# Reshaping a minibinder for an archaeal glycosyl transferase domain

The starting design is an 82-residue minibinder that rests its strands and first helix against a largely helical surface. Its target is an archaeal glycosyl transferase family 28 C-terminal domain-containing protein.

Target sequence: MKIFATLGTHPQPMDRLLEKLDELAGKGRLGKESDLFAQTGSCTHHPINFESKALLEARELEQRIKWADLVISHGGAGSIIHALRLKKKLIVVPRLERFGEHTDSHQVELAKAMERENKAIVVYGMDRLEQAIKDAAKFKPNLDSTRKDLVKAVKACLGPKGLGYGLGCGLG

Starting design: GIVRFRFETIVEDEDGNVHQVVFTVDVDADDLGDPDFDDDVERDIDRGLARALRAQGIPLESDEAVRNIPVFLVNHEGVYNN

In silico complex, binder last:
Amino acid sequence: MKIFATLGTHPQPMDRLLEKLDELAGKGRLGKESDLFAQTGSCTHHPINFESKALLEARELEQRIKWADLVISHGGAGSIIHALRLKKKLIVVPRLERFGEHTDSHQVELAKAMERENKAIVVYGMDRLEQAIKDAAKFKPNLDSTRKDLVKAVKACLGPKGLGYGLGCGLG
Amino acid sequence: GIVRFRFETIVEDEDGNVHQVVFTVDVDADDLGDPDFDDDVERDIDRGLARALRAQGIPLESDEAVRNIPVFLVNHEGVYNN
């Protein structure tokens, strides 16, 4: 399974994810014949069990997403939406303020929406990452984003029984 | 009553720059039975996206030029009492 992991380009590092991926790769727990590449951004950990690069240009990033069977993203909207546009299986590990990783609440809100819509698997703690990677092999994401599907989601939020169902229905 | 829906997307311009775009559409729940409701909401989504893109300096030939850009519904909230 080809895995592309991106920690983004935010100046605060997200070493907890990179270190966990390096640990799992070194223990052979990513599955047989797994191939992992990571965009490490500002992380200070230097992985020893897979190839990495701190920054990817836009073309390189798109090529890595196309190459991947699974994308693991730090929760930035750019990487999430890129993966969904290219119809990739997606694990989102949102940056969390309690780890000093980010102060932007939009990433957590987007991650929650992707989980509710069954567009991605969301992982908050590194103890869940290995199981999420295993679950990703059988994960069937909802990749619909047409205007008609958006209208269906809107209507589901407006109906008497629809406020807890439907694509894109969130809690405010 | 009015419900405010928040949408997000990403676009790449001709220079390869990536733009994160957030916009809202207000929908009156009382209009749900209107025969034009679906078309009106689709149009309002496209207009909201086009407005947001122009505000970021991305030129558009028309509001309909954004029709094929994927957009994701993030959340909704009540704006007025129902």

Binder V3, F5, F7 and the first helix cover a hydrophobic stretch formed by target L150, V151, V154 and L158. Nearby, target R147 hydrogen-bonds to the binder's backbone. Binder I10 and F72 reach a second patch around target I81.

All structures and binding outcomes here are computed, and none has been checked by experiment. Each design modifies the best one so far, called the incumbent, and its replacements carry forward only if it takes over that role.

## Design 1: L32W and D46G

Binder loop residue L32 touches target K155 and L158, while D46 in the binder's first helix forms a salt bridge with target R147. Following L32W and D46G, how does binding compare with the incumbent's?

Result: Predicted binding is comparable. The pose shifts, the tryptophan adds target P160, and the salt bridge disappears. The effects may cancel, or both may be small.

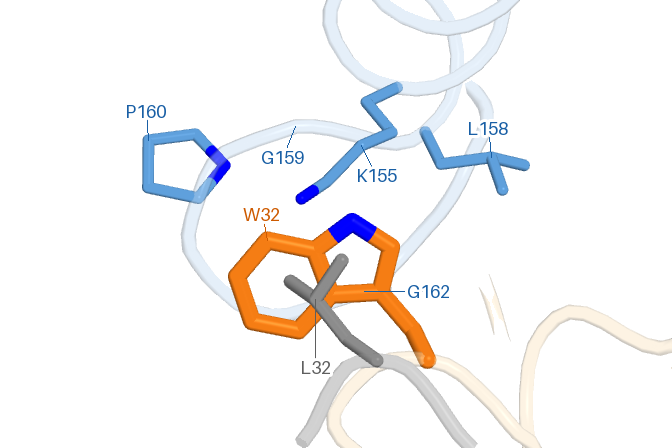
L32W beside target K155, L158 and P160, with the old side chain gray, the new one orange and target residues blue. Only one of the repeated predictions is pictured each time, with dashes for its possible hydrogen bonds; only those that persist from model to model count as bonds in the text.

## Design 2: I10W, V71Q and V74S

On the binder, first-strand I10 packs against target G78 and I81, loop V71 meets target L150, and third-strand V74 grazes target L110 and A113. How does the I10W, V71Q and V74S variant fare?

Result: It is predicted to fare worse. No reliable pose emerges, so contacts cannot explain why. Added bulk and lost hydrophobic surface are both plausible causes.

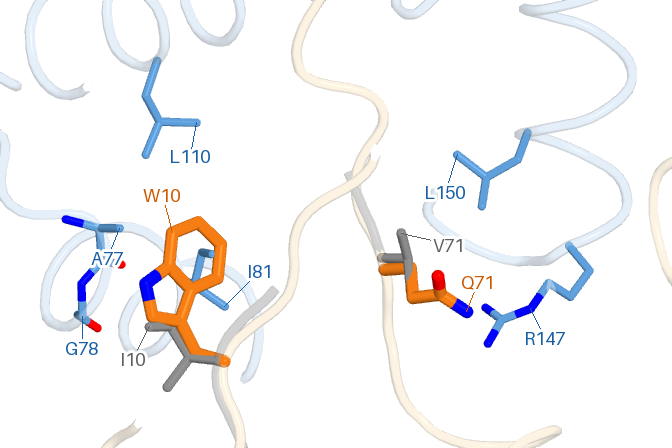
I10W and V71Q laid onto the earlier pose, near target G78, I81, R147 and L150.

## Design 3: F5Y and F72V

Binder F5, on the first strand, contacts target V154, C157 and L158. Binder F72, on the third, contacts target I81, L84 and S145. Do F5Y and F72V make a weaker binder?

Result: No, predicted binding is about unchanged. In a shifted pose, the tyrosine keeps the ring's contacts and hydrogen-bonds to the backbone of target V154, while the valine meets target I81 and L110. Both sites apparently retain enough packing.

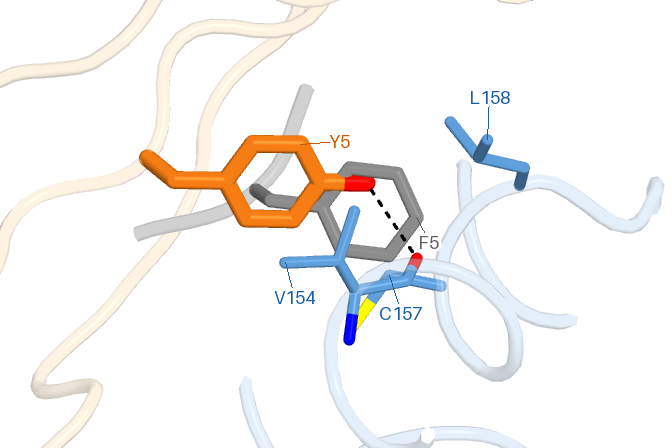
F5Y with target V154, C157 and L158.

## Design 4: V71L and H76I

Binder V71 touches target L150, and the binder's third-strand H76 touches target C157 and C169. How do V71L and H76I affect the bound state?

Result: Its modelled stability is essentially unaltered. The leucine adds target R147, while the isoleucine keeps target C157 but loses C169, suggesting an even trade.

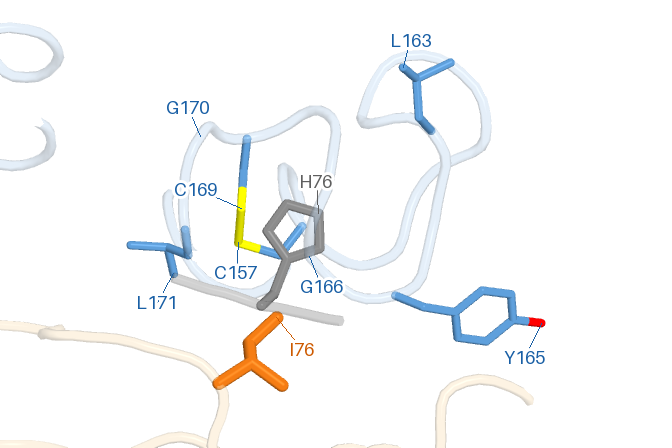
H76I among target C157, L163, Y165 and C169.

## Design 5: I45Y and I69M

Binder I45, in the first helix, lies against target R147 and L150, and the loop backbone at binder I69 hydrogen-bonds to that arginine. Would I45Y and I69M hurt binding?

Result: No, little effect is predicted. The pose moves and both positions loosen their hold on target R147. New contacts, including binder I10 against target L110, may compensate.

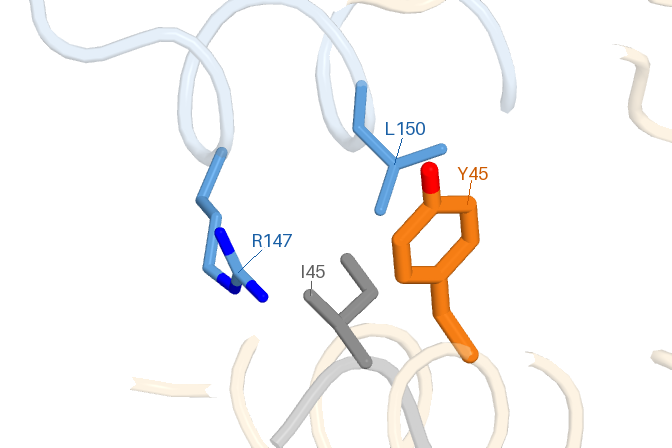
I45Y with target R147 and L150.

## Design 6: L49K and V74Q

Binder L49, in the first helix, only brushes target R147, as binder V74 does target L110 and A113. In which direction do L49K and V74Q push binding?

Result: Downward, in the prediction, with no dependable pose to inspect. The lysine might repel target R147, or the glutamine might suit its nonpolar neighbours poorly.

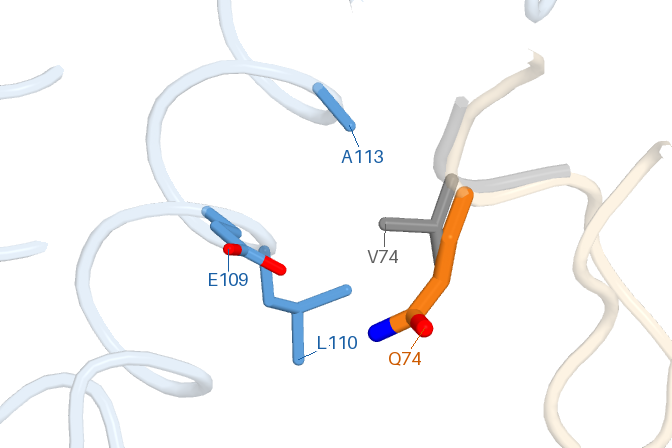
V74Q laid onto the earlier pose, near target E109, L110 and A113.

## Design 7: F7Y and E8I

On the binder's first strand, F7 contacts target L150 and E8 skims target A77, I81 and H106. Following F7Y and E8I, how does binding compare with the incumbent's?

Result: It is predicted to be far better, and this design becomes the incumbent. The tyrosine stays on target L150, while the isoleucine packs against target H106 and L110. The pose shifts, and binder E12 gains a salt bridge with target R85. Exchanging a charge for hydrophobic packing is a likely contributor, though neither replacement is tested alone.

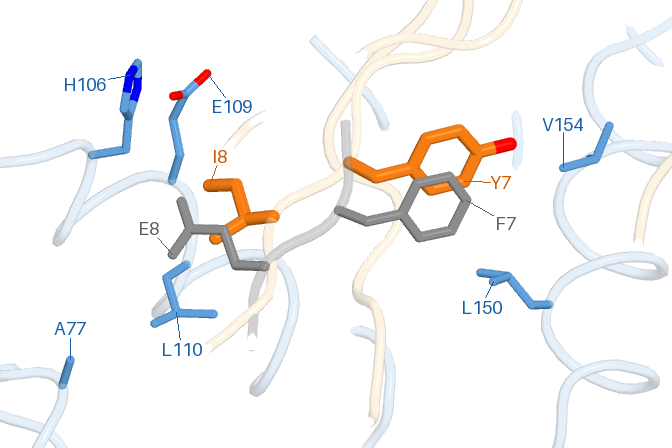
E8I and F7Y with target H106, E109, L110, L150 and V154.

## Design 8: V3I and I10Y

The binder's first-strand V3 touches target L158, and binder I10 now sits among target A77, I80, I81 and L110. How does the V3I and I10Y variant fare?

Result: It is predicted to fare worse. Binder I3 keeps target L158, but Y10 loses target I80 and I81, and binder Y7 leaves target L150. A large ring may fit poorly at position 10.

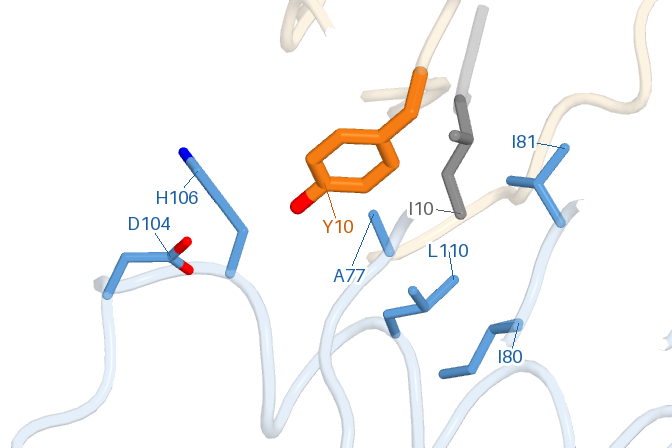
I10Y with target A77, I80, I81 and L110.

## Design 9: L32M and V41I

Binder L32 contacts target K155 and L158, and binder V41, in the first helix, contacts target V151. Do L32M and V41I weaken binding?

Result: No, it is expected to stay much the same. The methionine loses target K155, but both hydrophobic contacts survive, which probably explains the tolerance.

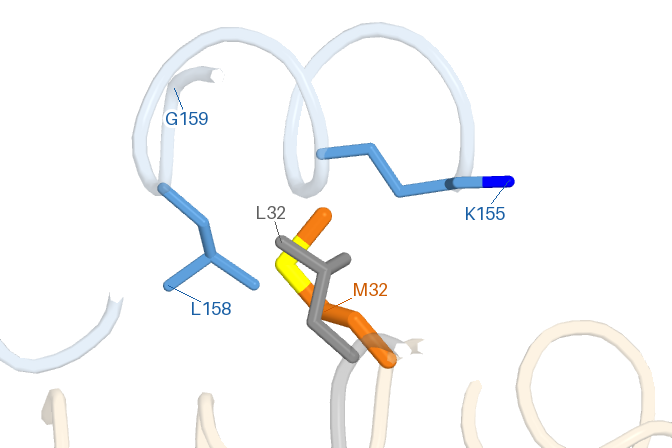
L32M with target K155, L158 and G159.

## Design 10: V11E and V71F

The binder's first-strand V11 lightly touches target I81, while binder V71 rests on target R147 and L150. What is the impact of V11E and V71F on the bound state?

Result: It is predicted to be greatly destabilised. Without a trustworthy pose, the cause is uncertain: the new charge may sit too near target I81, or the ring may crowd the loop.

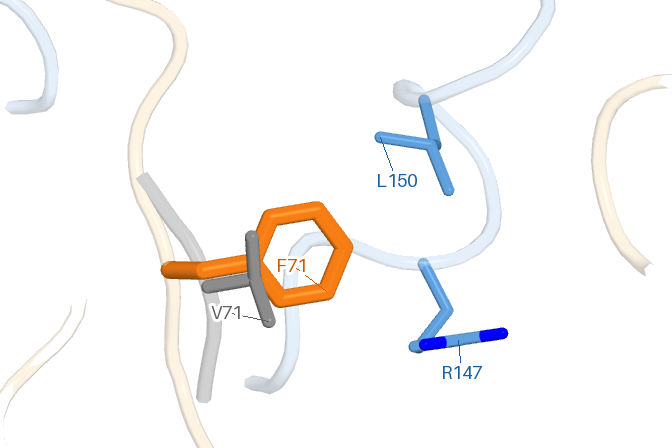
V71F with target R147 and L150.

## Design 11: F72S, L73Y and V74F

Along the binder's third strand, F72 contacts target L110, A113, M114 and K119. Binder L73 contacts target A153, V154 and L171 and makes a backbone hydrogen bond to target R116, while binder V74 meets target E109. Would F72S, L73Y and V74F hurt binding?

Result: Yes, they are predicted to hurt. The pose shifts, the serine makes scant contact, and the tyrosine moves to target R147 and L150. The new phenylalanine takes over target L110, M114 and K119, but binder I69 loses its hydrogen bond to target R147. The rearrangement seems to cost more than it recovers.

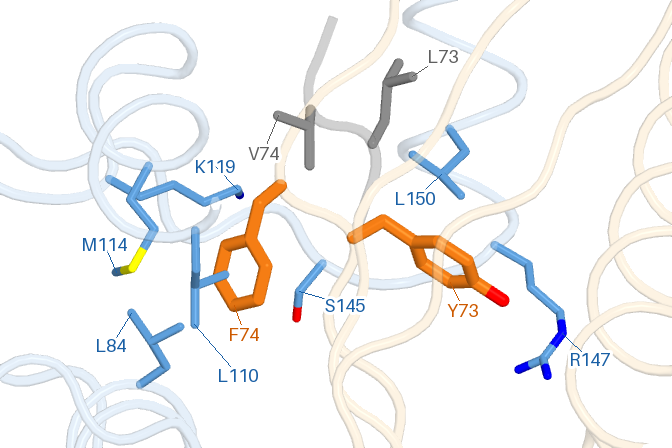
L73Y and V74F near target L110, M114, R147 and L150, with the old binder laid onto the new pose.

## Design 12: I8D, Q20E and V71F

Binder I8 contacts target H106 and L110, which the binder's second-strand Q20 also grazes. Binder V71 contacts target R147 and L150. Which way do I8D, Q20E and V71F push binding?

Result: Predicted binding moves downward. In the altered pose, the aspartate has no lasting contact, the glutamate lies near the like-charged target E109, and the phenylalanine trades target L150 for T146. Lost packing and repulsion may both contribute.

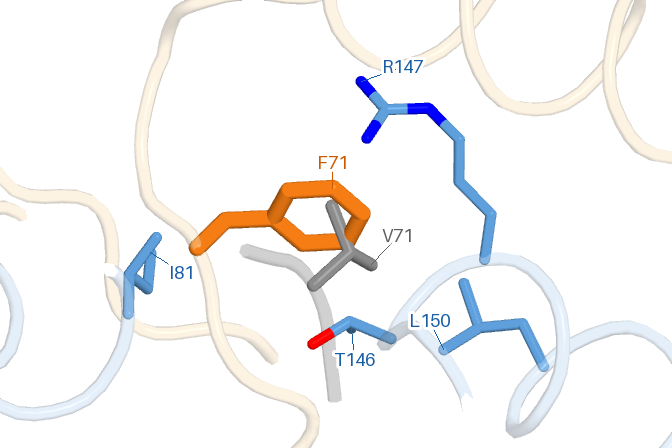
V71F near target T146, R147 and L150, with the old binder laid onto the new pose.

## Design 13: F72Y and V74I

Binder F72 lies against target L110, A113, M114 and K119, and binder V74 against target E109. Following F72Y and V74I, how does binding compare with the incumbent's?

Result: It is predicted to be better, making this the incumbent. The tyrosine spans target I81, L84, M114 and K119, and the isoleucine keeps target E109. Binder T9 gains a hydrogen bond to target R85, and binder I10 gains target G78 and H82. A closer fit around target I81 may outweigh losses elsewhere, including binder I8's contact with target H106.

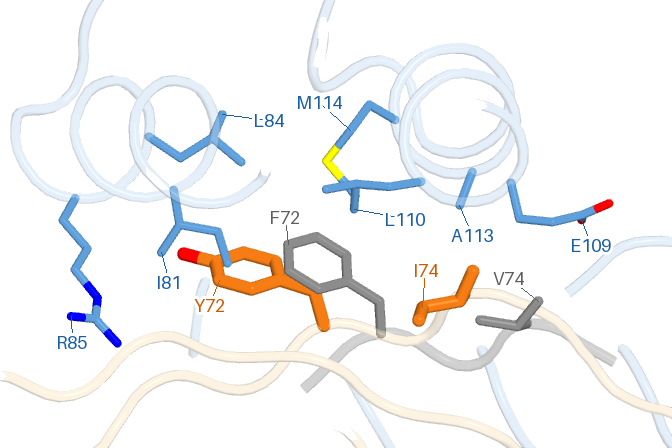
F72Y and V74I with target I81, L84, E109 and M114.

## Design 14: P70L and I74V

Binder loop residue P70 touches target R85 and S145, with a backbone hydrogen bond to the arginine. Binder I74 touches target E109. How does the P70L and I74V variant fare?

Result: It is predicted to fare far worse. The valine keeps target E109, but the leucine retains only packing on target R85. The pose shifts, undoing those recent gains at binder T9 and I10. Proline's rigidity may organise the loop, although the shorter side chain at position 74 could also matter.

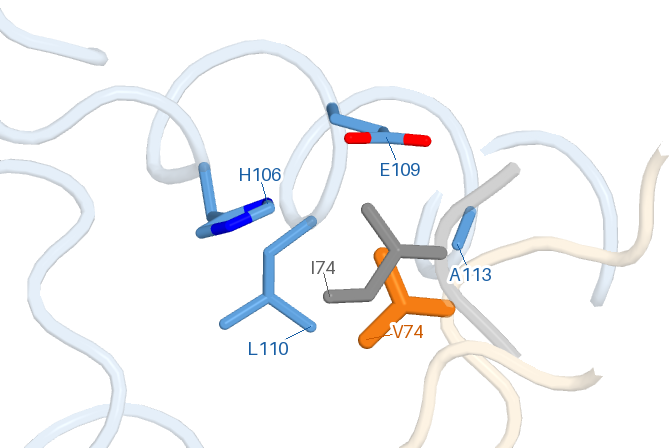
I74V with target H106, E109, L110 and A113.

## Design 15: I10V and V18I

Binder I10 contacts target G78, I81 and H82, and its backbone hydrogen-bonds to target R85. The binder's second-strand V18 skims target H82. Do I10V and V18I make a weaker binder?

Result: No, computed binding is about the same. The valine loses the hydrogen bond but packs against target A77, G78 and I81, and the isoleucine finds no steady partner. A smaller branched side chain appears sufficient at position 10.

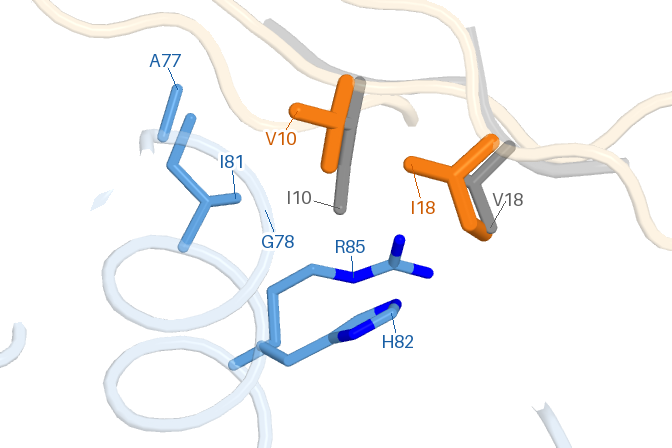
I10V and V18I with target A77, G78, I81, H82 and R85.

## Design 16: Y7F, E12W and H76I

Binder Y7 contacts target L150 and V154, the binder's first-strand E12 now has no stable partner, and binder H76 touches target C157. How do Y7F, E12W and H76I affect the bound state?

Result: It is predicted to be stabilised, and this design becomes the incumbent. The phenylalanine keeps both contacts, and the tryptophan lies against target H82 and R85. The isoleucine touches target C169 and forms backbone-to-backbone hydrogen bonds with target C169 and G172. Either new anchor could help, but their contributions are not separated, and H76I accompanies no gain in design 4.

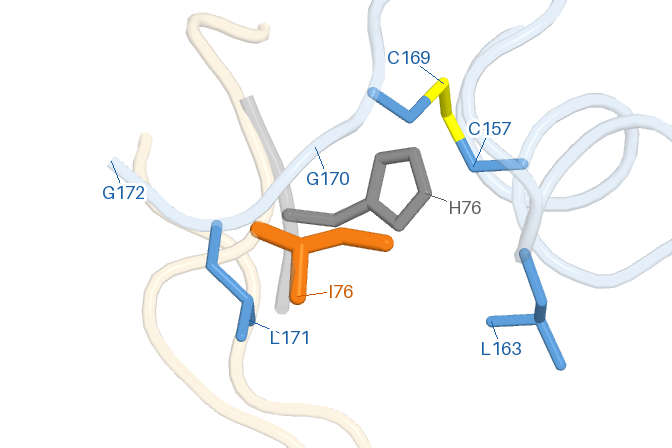
H76I with target C157, C169, L171 and G172.

## The final design

Design 16 is the best overall and is predicted to bind far better than the start, with a confidently modelled interface. It carries E8I, E12W, F72Y, V74I and H76I, with position 7 back to phenylalanine.

Final sequence: GIVRFRFITIVWDEDGNVHQVVFTVDVDADDLGDPDFDDDVERDIDRGLARALRAQGIPLESDEAVRNIPVYLINIEGVYNN

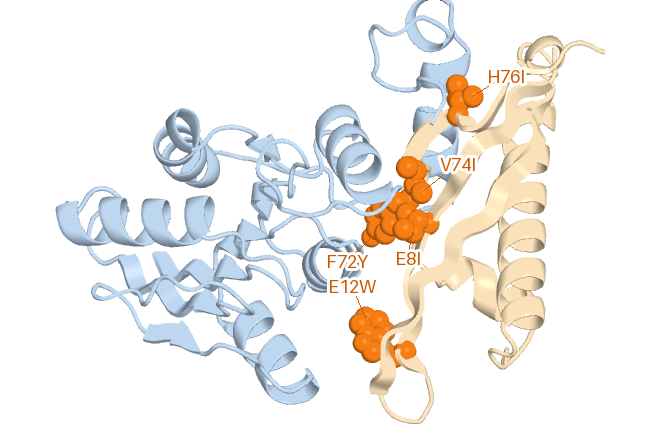
The final complex, with the target pale blue, the binder pale orange and side chains that differ from the start as orange spheres.

## What this target wants

The predictions favor hydrophobic cover along target L150 to L158, supplied by rings at binder positions 5, 7 and 37 and by nonpolar neighbours at 3, 32, 41 and 45. Around target I81, H82 and R85, they favor isoleucine at binder position 8, isoleucine or valine at 10, tryptophan at 12 and tyrosine at 72. They also support keeping binder P70, a moderate aliphatic side chain at 71, isoleucine at 74, and backbone hydrogen bonds from positions 69 and 76.

Designs predicted to bind worse carry large rings at binder positions 10, 71, 73 or 74, acids at 8, 11 or 20, lysine at 49, leucine at 70, serine at 72, or polar side chains at 71 or 74. Because every replacement comes with others, these are cautions drawn from combinations, and no single one is established as the cause.